Researcher: The target is a YpoC-like domain-containing protein from Pontibacillus yanchengensis.

Target sequence: MYSIDSIDTWKKERDYIASLYKSRQNQKASSCMEKHIIGFIQSLYQLNEREYRDDASIHKDIEGFQYKPMNTVDRLTFIDHSKQHYHAYIQLDELYESLEKQFAKAKVLKKKDQS

Starting nanobody, numbered sequentially along the chain: QVQLVESGGGPVEAGGSLRLSCAASGRTSDIYRMAWFRQAPGKEREFLSVLNWKTGSPSIADSVKGRFTMSRDPAKITVYLQMNGLKPEDTAVYYCAASSSILGKDITSEDEYTDWGQGTQVTVSS

In silico complex, binder last:
Amino acid sequence: MYSIDSIDTWKKERDYIASLYKSRQNQKASSCMEKHIIGFIQSLYQLNEREYRDDASIHKDIEGFQYKPMNTVDRLTFIDHSKQHYHAYIQLDELYESLEKQFAKAKVLKKKDQS
Amino acid sequence: QVQLVESGGGPVEAGGSLRLSCAASGRTSDIYRMAWFRQAPGKEREFLSVLNWKTGSPSIADSVKGRFTMSRDPAKITVYLQMNGLKPEDTAVYYCAASSSILGKDITSEDEYTDWGQGTQVTVSS
Repeated sequence: MYSIDSIDTWKKERDYIASLYKSRQNQKASSCMEKHIIGFIQSLYQLNEREYRDDASIHKDIEGFQYKPMNTVDRLTFIDHSKQHYHAYIQLDELYESLEKQFAKAKVLKKKDQS
Repeated sequence: QVQLVESGGGPVEAGGSLRLSCAASGRTSDIYRMAWFRQAPGKEREFLSVLNWKTGSPSIADSVKGRFTMSRDPAKITVYLQMNGLKPEDTAVYYCAASSSILGKDITSEDEYTDWGQGTQVTVSS
């Protein structure tokens, strides 16, 4: 069973976060983005059936995941370091969209393995 | 920029205990991880523990597990290292470190951390 709670939470909150950037509340936007970056990572671990630990070497773990958006590590690294800027929001929104597709892909492939 | 100040070091007899403190100031909203390292004379810095600042969950290096524990006080923006059962080989300068990166490449490496305290000396006599 795959969790989509973080994807749904992002979809609920993303317009508010965009409005924070547009009204020059970039520090508040950055704080909101941090929550959703963590949520993305947690969902990615769950998709790959790996334990998320607070002390994980997230970079190395993601490099080994079977189900992940293209260039996940590089894209997350950019977003993490650029949270003060609206472009990070655009990139995170694209990552969440890709993650949703990865959940759908994983569901299909696991059905094929059930015989 | 985050400023880190360690305190609580000093002489202690073998078998004794010390509690180190590290108070953070400056841009502390950027802190994601805080860690303790130590450096004995002539040796490289050794990772001891790390704490996720957002959850308060610590992890302790195997070499000191069972004797050392890490905790925080979020109101004072301070982390602690409780050291029990101290041995002469624990003699070192103890350093506090902080990182703002969510993605950790190697959270046990000193290269992960951009902000460092000045260190506090712990000296364990036989």

All structures and binding effects here are computed predictions, not measurements.

What does S57→N/G104→R do in the binder?

Modeller: It ranks about level with the start, which remains the working design. In CDR2, N57 preserves serine's hydrogen bond to target D54. In CDR3, R104 keeps the backbone bond to target I58 and adds bonds to the backbone of target R53, D54 and A56. The added contacts bring no net gain.

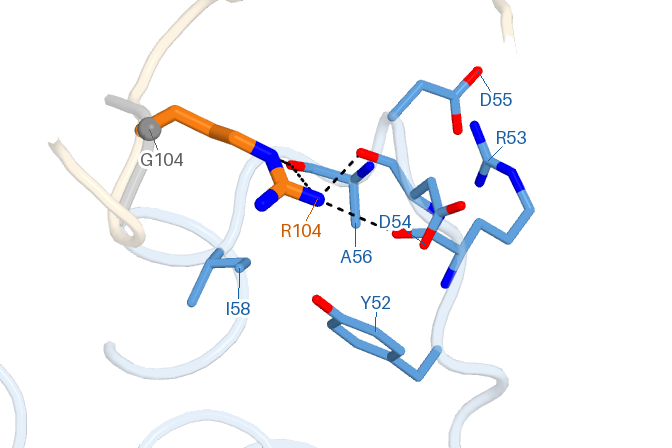
G104→R beside target Y52, R53, D54, D55, A56 and I58, with the old side chain gray, the new one orange and target residues blue. The close-ups each come from a single predicted structure, whose polar contacts are dashed; some don't hold up in repeat predictions, and the text doesn't count them.

Researcher: And K105→Y?

Modeller: It scores above the start and becomes the working design. Lysine at this CDR3 position rests against target H59, whereas tyrosine reaches both H59 and K60. A neutral ring may suit this histidine and lysine patch better than another positive charge.

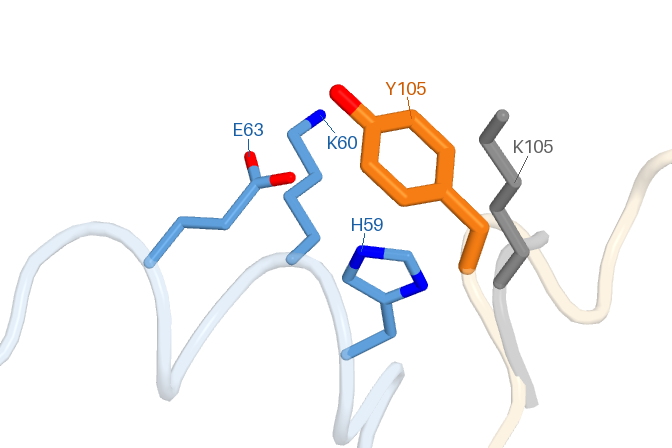
K105→Y near target H59, K60 and E63.

Researcher: How does L103→I/D106→N fare?

Modeller: It ranks better, and both changes carry forward. Where leucine contacts target L76, isoleucine nestles among I41, I58, L76, T77 and D80, suggesting a closer fit to this largely hydrophobic patch. Binder D106 only grazes target S57, while N106 lies against target H59. Binder K54 loses its salt bridge to target E34. Either change could account for the gain.

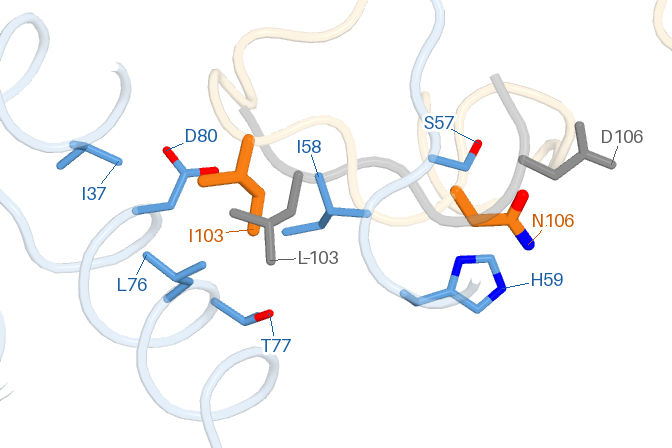
L103→I/D106→N among target I37, S57, I58, H59, L76, T77 and D80.

Researcher: What about Y32→L/I107→F?

Modeller: The pair is predicted to be very damaging, and no reliable complex emerges. Y32 in CDR1 has no consistent contact beforehand, while I107 in CDR3 leans on target D55 and bonds through its backbone to target S57. Phenylalanine might be too bulky there, but neither change is isolated.

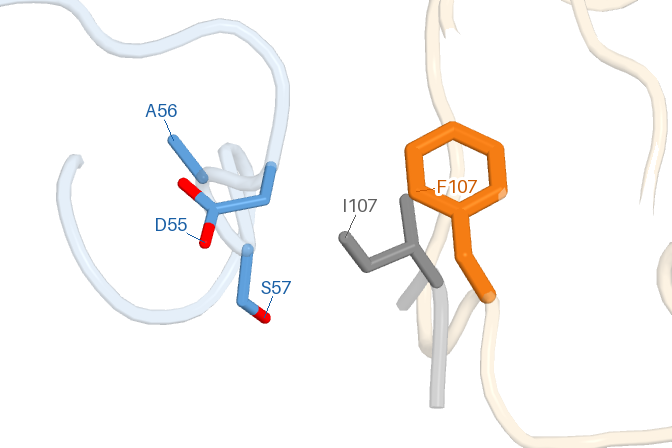
I107→F beside target D55, A56 and S57.

Researcher: What follows from I103→L/I107→S?

Modeller: The variant scores far below the working design and cannot be placed with confidence. Leucine at 103 is compatible with the earlier complexes, so suspicion also falls on serine, which offers less surface than isoleucine to lay against target D55.

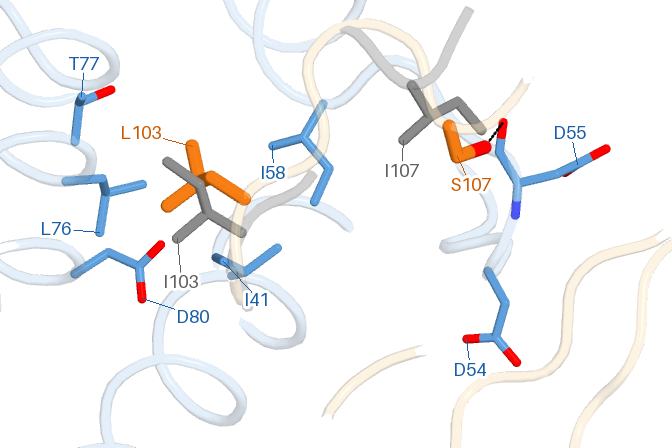
I103→L/I107→S with target I41, D54, D55, I58, L76, T77 and D80.

Researcher: And N52→I/T55→V, in CDR2?

Modeller: That ranks much worse. I52 still touches target D54 as asparagine does, but V55 loses threonine's hydrogen bond and hardly reaches D54. Valine has a methyl in place of the hydroxyl, so the pair plausibly leaves that carboxylate in overly nonpolar surroundings.

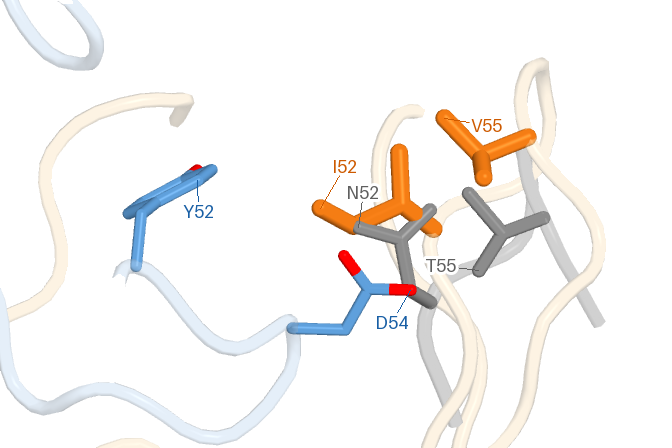
N52→I/T55→V near target Y52 and D54.

Researcher: How about I102→H/I103→K?

Modeller: It is predicted to be severely damaging, with no dependable binding geometry. In the working design, I102 touches target E34 and bonds through its backbone to D80, while binder I103 occupies the hydrophobic patch. Burying lysine there would probably be costly, though histidine may contribute.

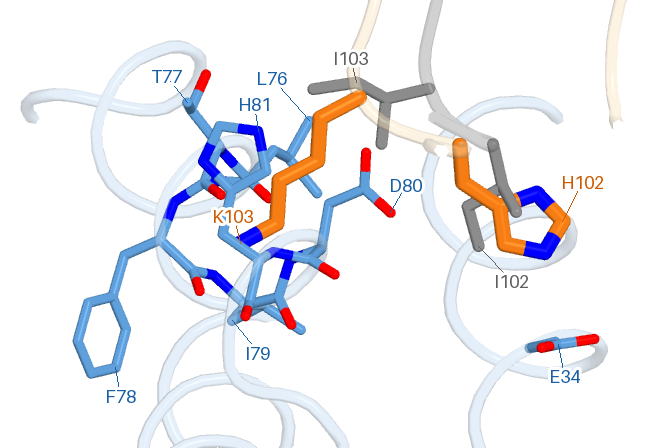
I102→H/I103→K laid onto the earlier design's pose, with target E34, L76, T77, D80 and H81.

Researcher: What does I103→W do alone?

Modeller: It scores far below the working design. The model cannot settle on a complex, so the new contacts are unknown. Hydrophobicity alone seems insufficient: the indole is probably too large for isoleucine's space between target I41, I58 and L76.

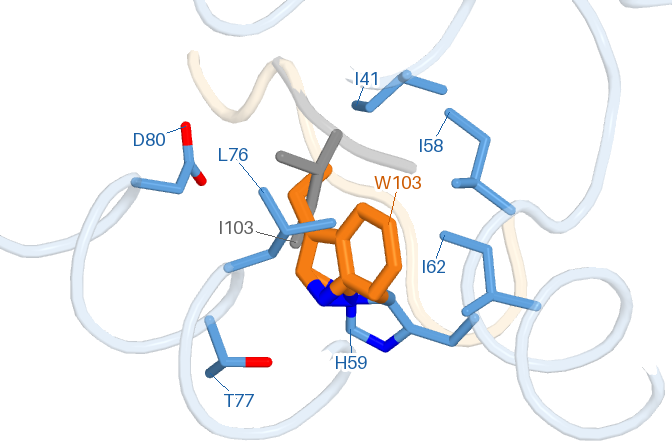
I103→W among target I41, I58, H59, I62, L76, T77 and D80.

Researcher: And K54→R/S57→N?

Modeller: This pair is predicted to be advantageous and joins the working design. K54 has no stable partner by now, whereas R54 forms a salt bridge with target E34. N57 turns serine's simple contact with target D54 into a hydrogen bond. Both offer donors to acidic side chains, and their shares of the gain cannot be separated.

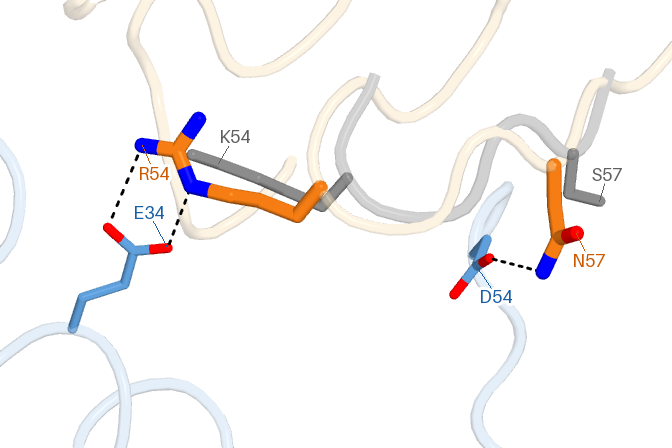
K54→R/S57→N with target E34 and D54.

Researcher: Where does T55→Y/Y105→T land?

Modeller: It ranks far worse. Y55 gives up threonine's hydrogen bond to target D54 and only brushes the surface. T105 loses tyrosine's backbone bonds to target I58 and H59, along with its packing against H59 and V73. Either loss could matter.

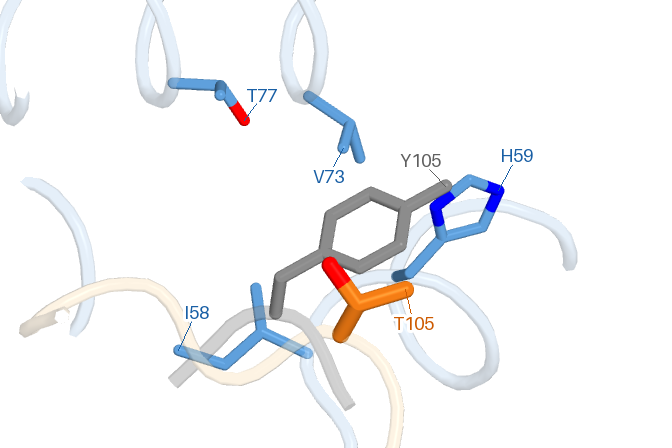
Y105→T beside target I58, H59, V73 and T77.

Researcher: What about R54→H/I103→H?

Modeller: It scores far below the working design and yields no trustworthy pose. Histidine is shorter than arginine and mostly neutral, so it is unlikely to sustain the bridge to target E34. At binder position 103, its polar ring probably suits the hydrophobic patch poorly.

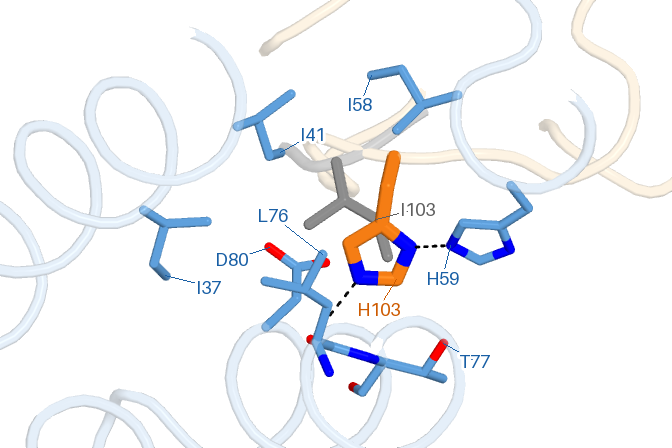
I103→H among target I37, I41, I58, H59, L76, T77 and D80.

Researcher: And N57→Y/G104→N?

Modeller: This variant ranks worse. Y57 skims target D54 without asparagine's hydrogen bond. N104 bonds to the backbone of target A56, I58 and H59, where glycine bonds only to I58. However, binder I103 loses contact with I58, and binder S101 switches from target D80 to H81, suggesting an unhelpful loop shift.

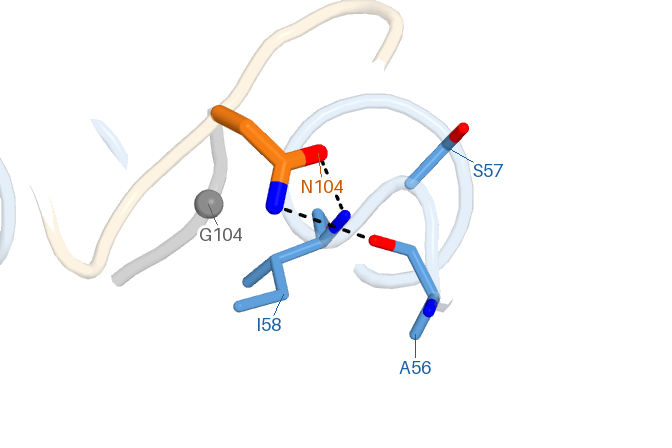
G104→N near target A56, S57 and I58.

Researcher: How does G104→E/Y105→L compare?

Modeller: It is predicted to be highly damaging. The backbone bonds from these positions to target I58 and H59 disappear. E104 makes only glancing contact, though L105 still rests on H59. The pair appears to disrupt the backbone pairing between CDR3 and the target.

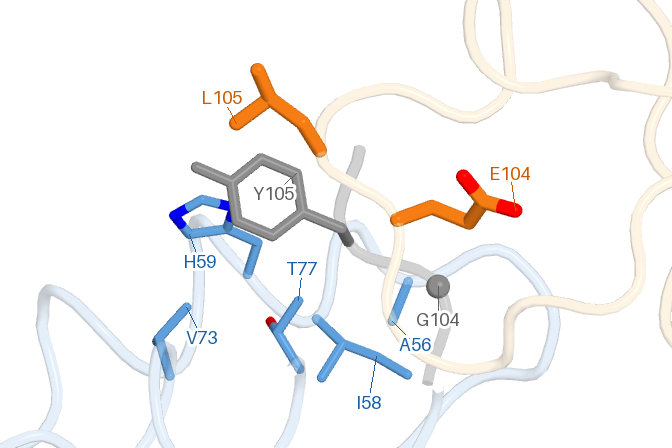
G104→E/Y105→L with target A56, I58, H59, V73 and T77.

Researcher: What about I102→Y/Y105→T?

Modeller: The pair scores far below the working design, and its placement on the target is uncertain. Binder I102 sits against target E34, I37, I38 and K83, where tyrosine may be too bulky. Threonine at 105 may again lose the backbone pairing with target I58 and H59, so either change could be responsible.

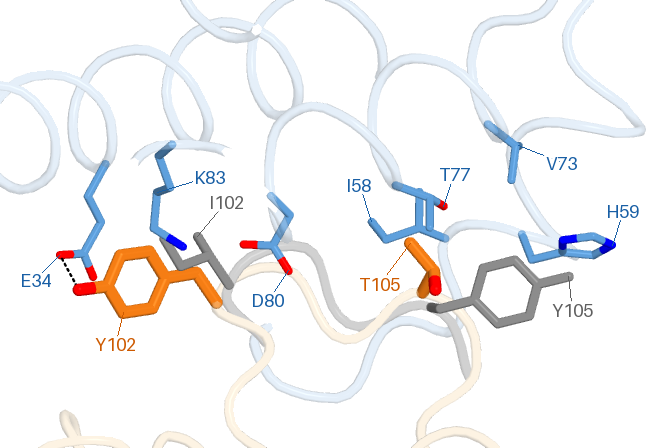
I102→Y/Y105→T with target E34, I58, H59, V73, T77, D80 and K83.

Researcher: What happens with S101→T?

Modeller: It ranks much worse. Serine hydrogen-bonds to target D80, while threonine instead sits against H81. Binder I103 also loses target I58 and T77, so the added methyl may displace the neighboring stretch of CDR3.

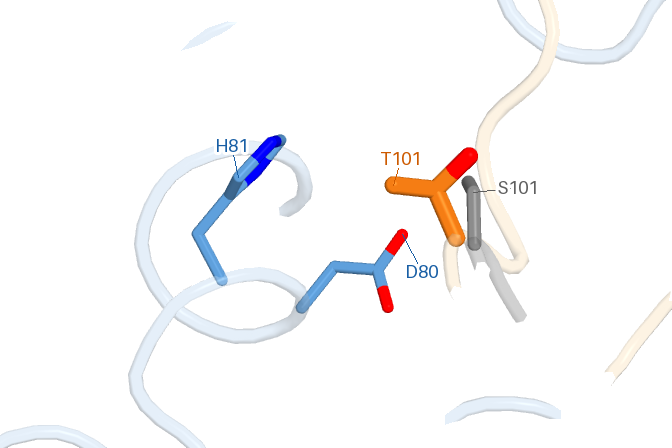
S101→T beside target D80 and H81.

Researcher: And Y105→R?

Modeller: It is predicted to be tolerated, ranking about the same, so tyrosine stays. Arginine keeps the backbone pairing with target I58 and H59 and the contact with V73. It trades packing against H59 for a salt bridge to target D74 and a hydrogen bond to T77. A ring therefore seems optional here.

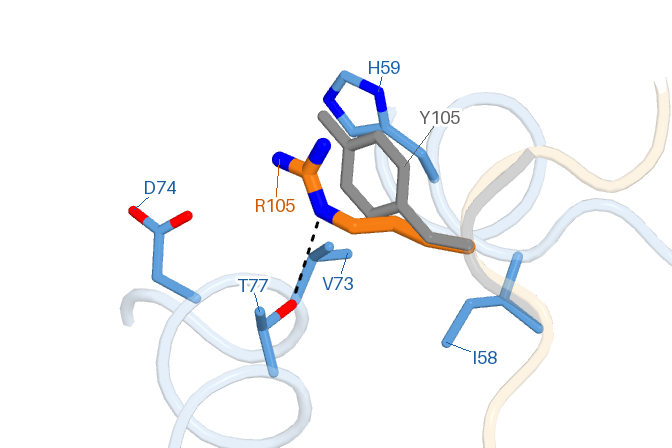
Y105→R beside target I58, H59, V73, D74 and T77.

Researcher: What does N57→P do?

Modeller: It scores far below the working design. Asparagine's hydrogen bond to target D54 vanishes, and proline finds no lasting contact. It cannot donate a hydrogen bond and may also distort CDR2.

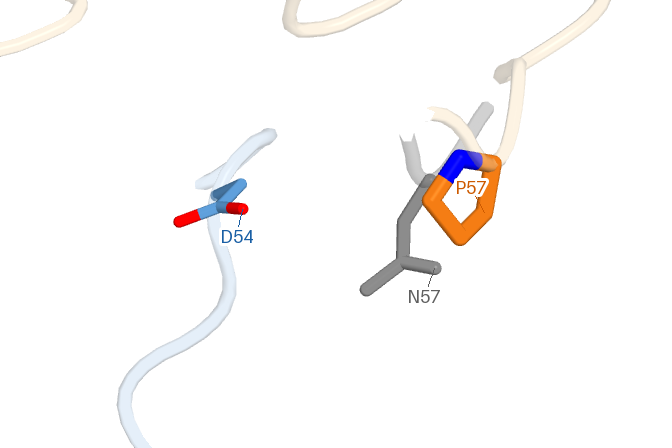
N57→P near target D54.

Researcher: And N57→D/I102→Y?

Modeller: That ranks far worse. D57 replaces a hydrogen bond with a negative charge near target D54, and the binder's R54 bridge to target E34 disappears. Y102 hydrogen-bonds to target D80 but lacks isoleucine's contacts with I37 and K83. Repulsion is a plausible cause, though tyrosine's bulk may contribute.

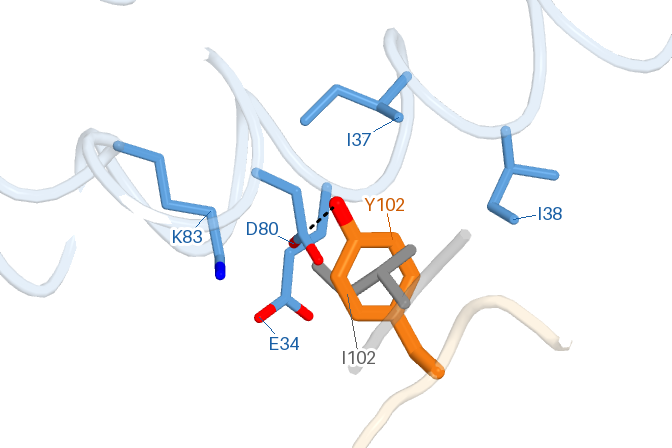
I102→Y among target E34, I37, I38, D80 and K83.

Researcher: Which design is best overall?

Modeller: The one carrying K54→R/S57→N/L103→I/K105→Y/D106→N ranks far better than the start, with a confidently predicted interface.

Final sequence: QVQLVESGGGPVEAGGSLRLSCAASGRTSDIYRMAWFRQAPGKEREFLSVLNWRTGNPSIADSVKGRFTMSRDPAKITVYLQMNGLKPEDTAVYYCAASSSIIGYNITSEDEYTDWGQGTQVTVSS

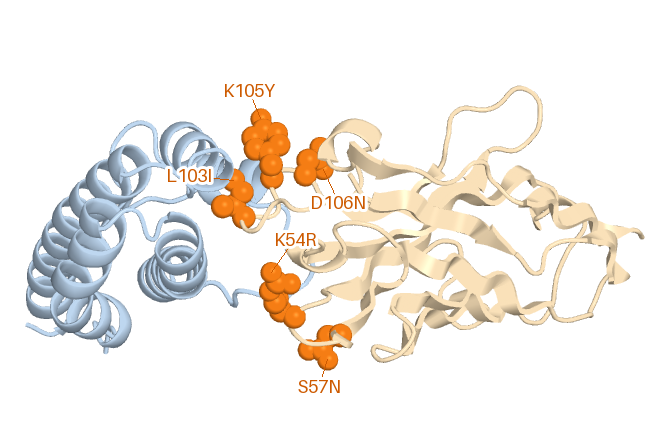
The final complex, with the target pale blue, the binder pale orange and side chains that differ from the start as orange spheres.

Researcher: What does this target want from a binder?

Modeller: The predictions favor branched aliphatic residues in CDR3: I102 against target I37 and I38, and I103 among target I41, I58 and L76. Around them, they favor a small S101 bonding to target D80, and backbone pairing from binder 104 and 105 to target I58 and H59. Tyrosine or arginine serves at 105, with N106 against target H59 and I107 against target D55.

In CDR2, they favor donors facing acids: R54 for target E34, T55 and N57 for target D54, and S59 for target D55.

They disfavor tryptophan at binder 103, threonine at 101 and proline at 57. Paired changes also argue, less directly, against polar residues at 103, rings at 102, an acid at 57 and replacing threonine at 55.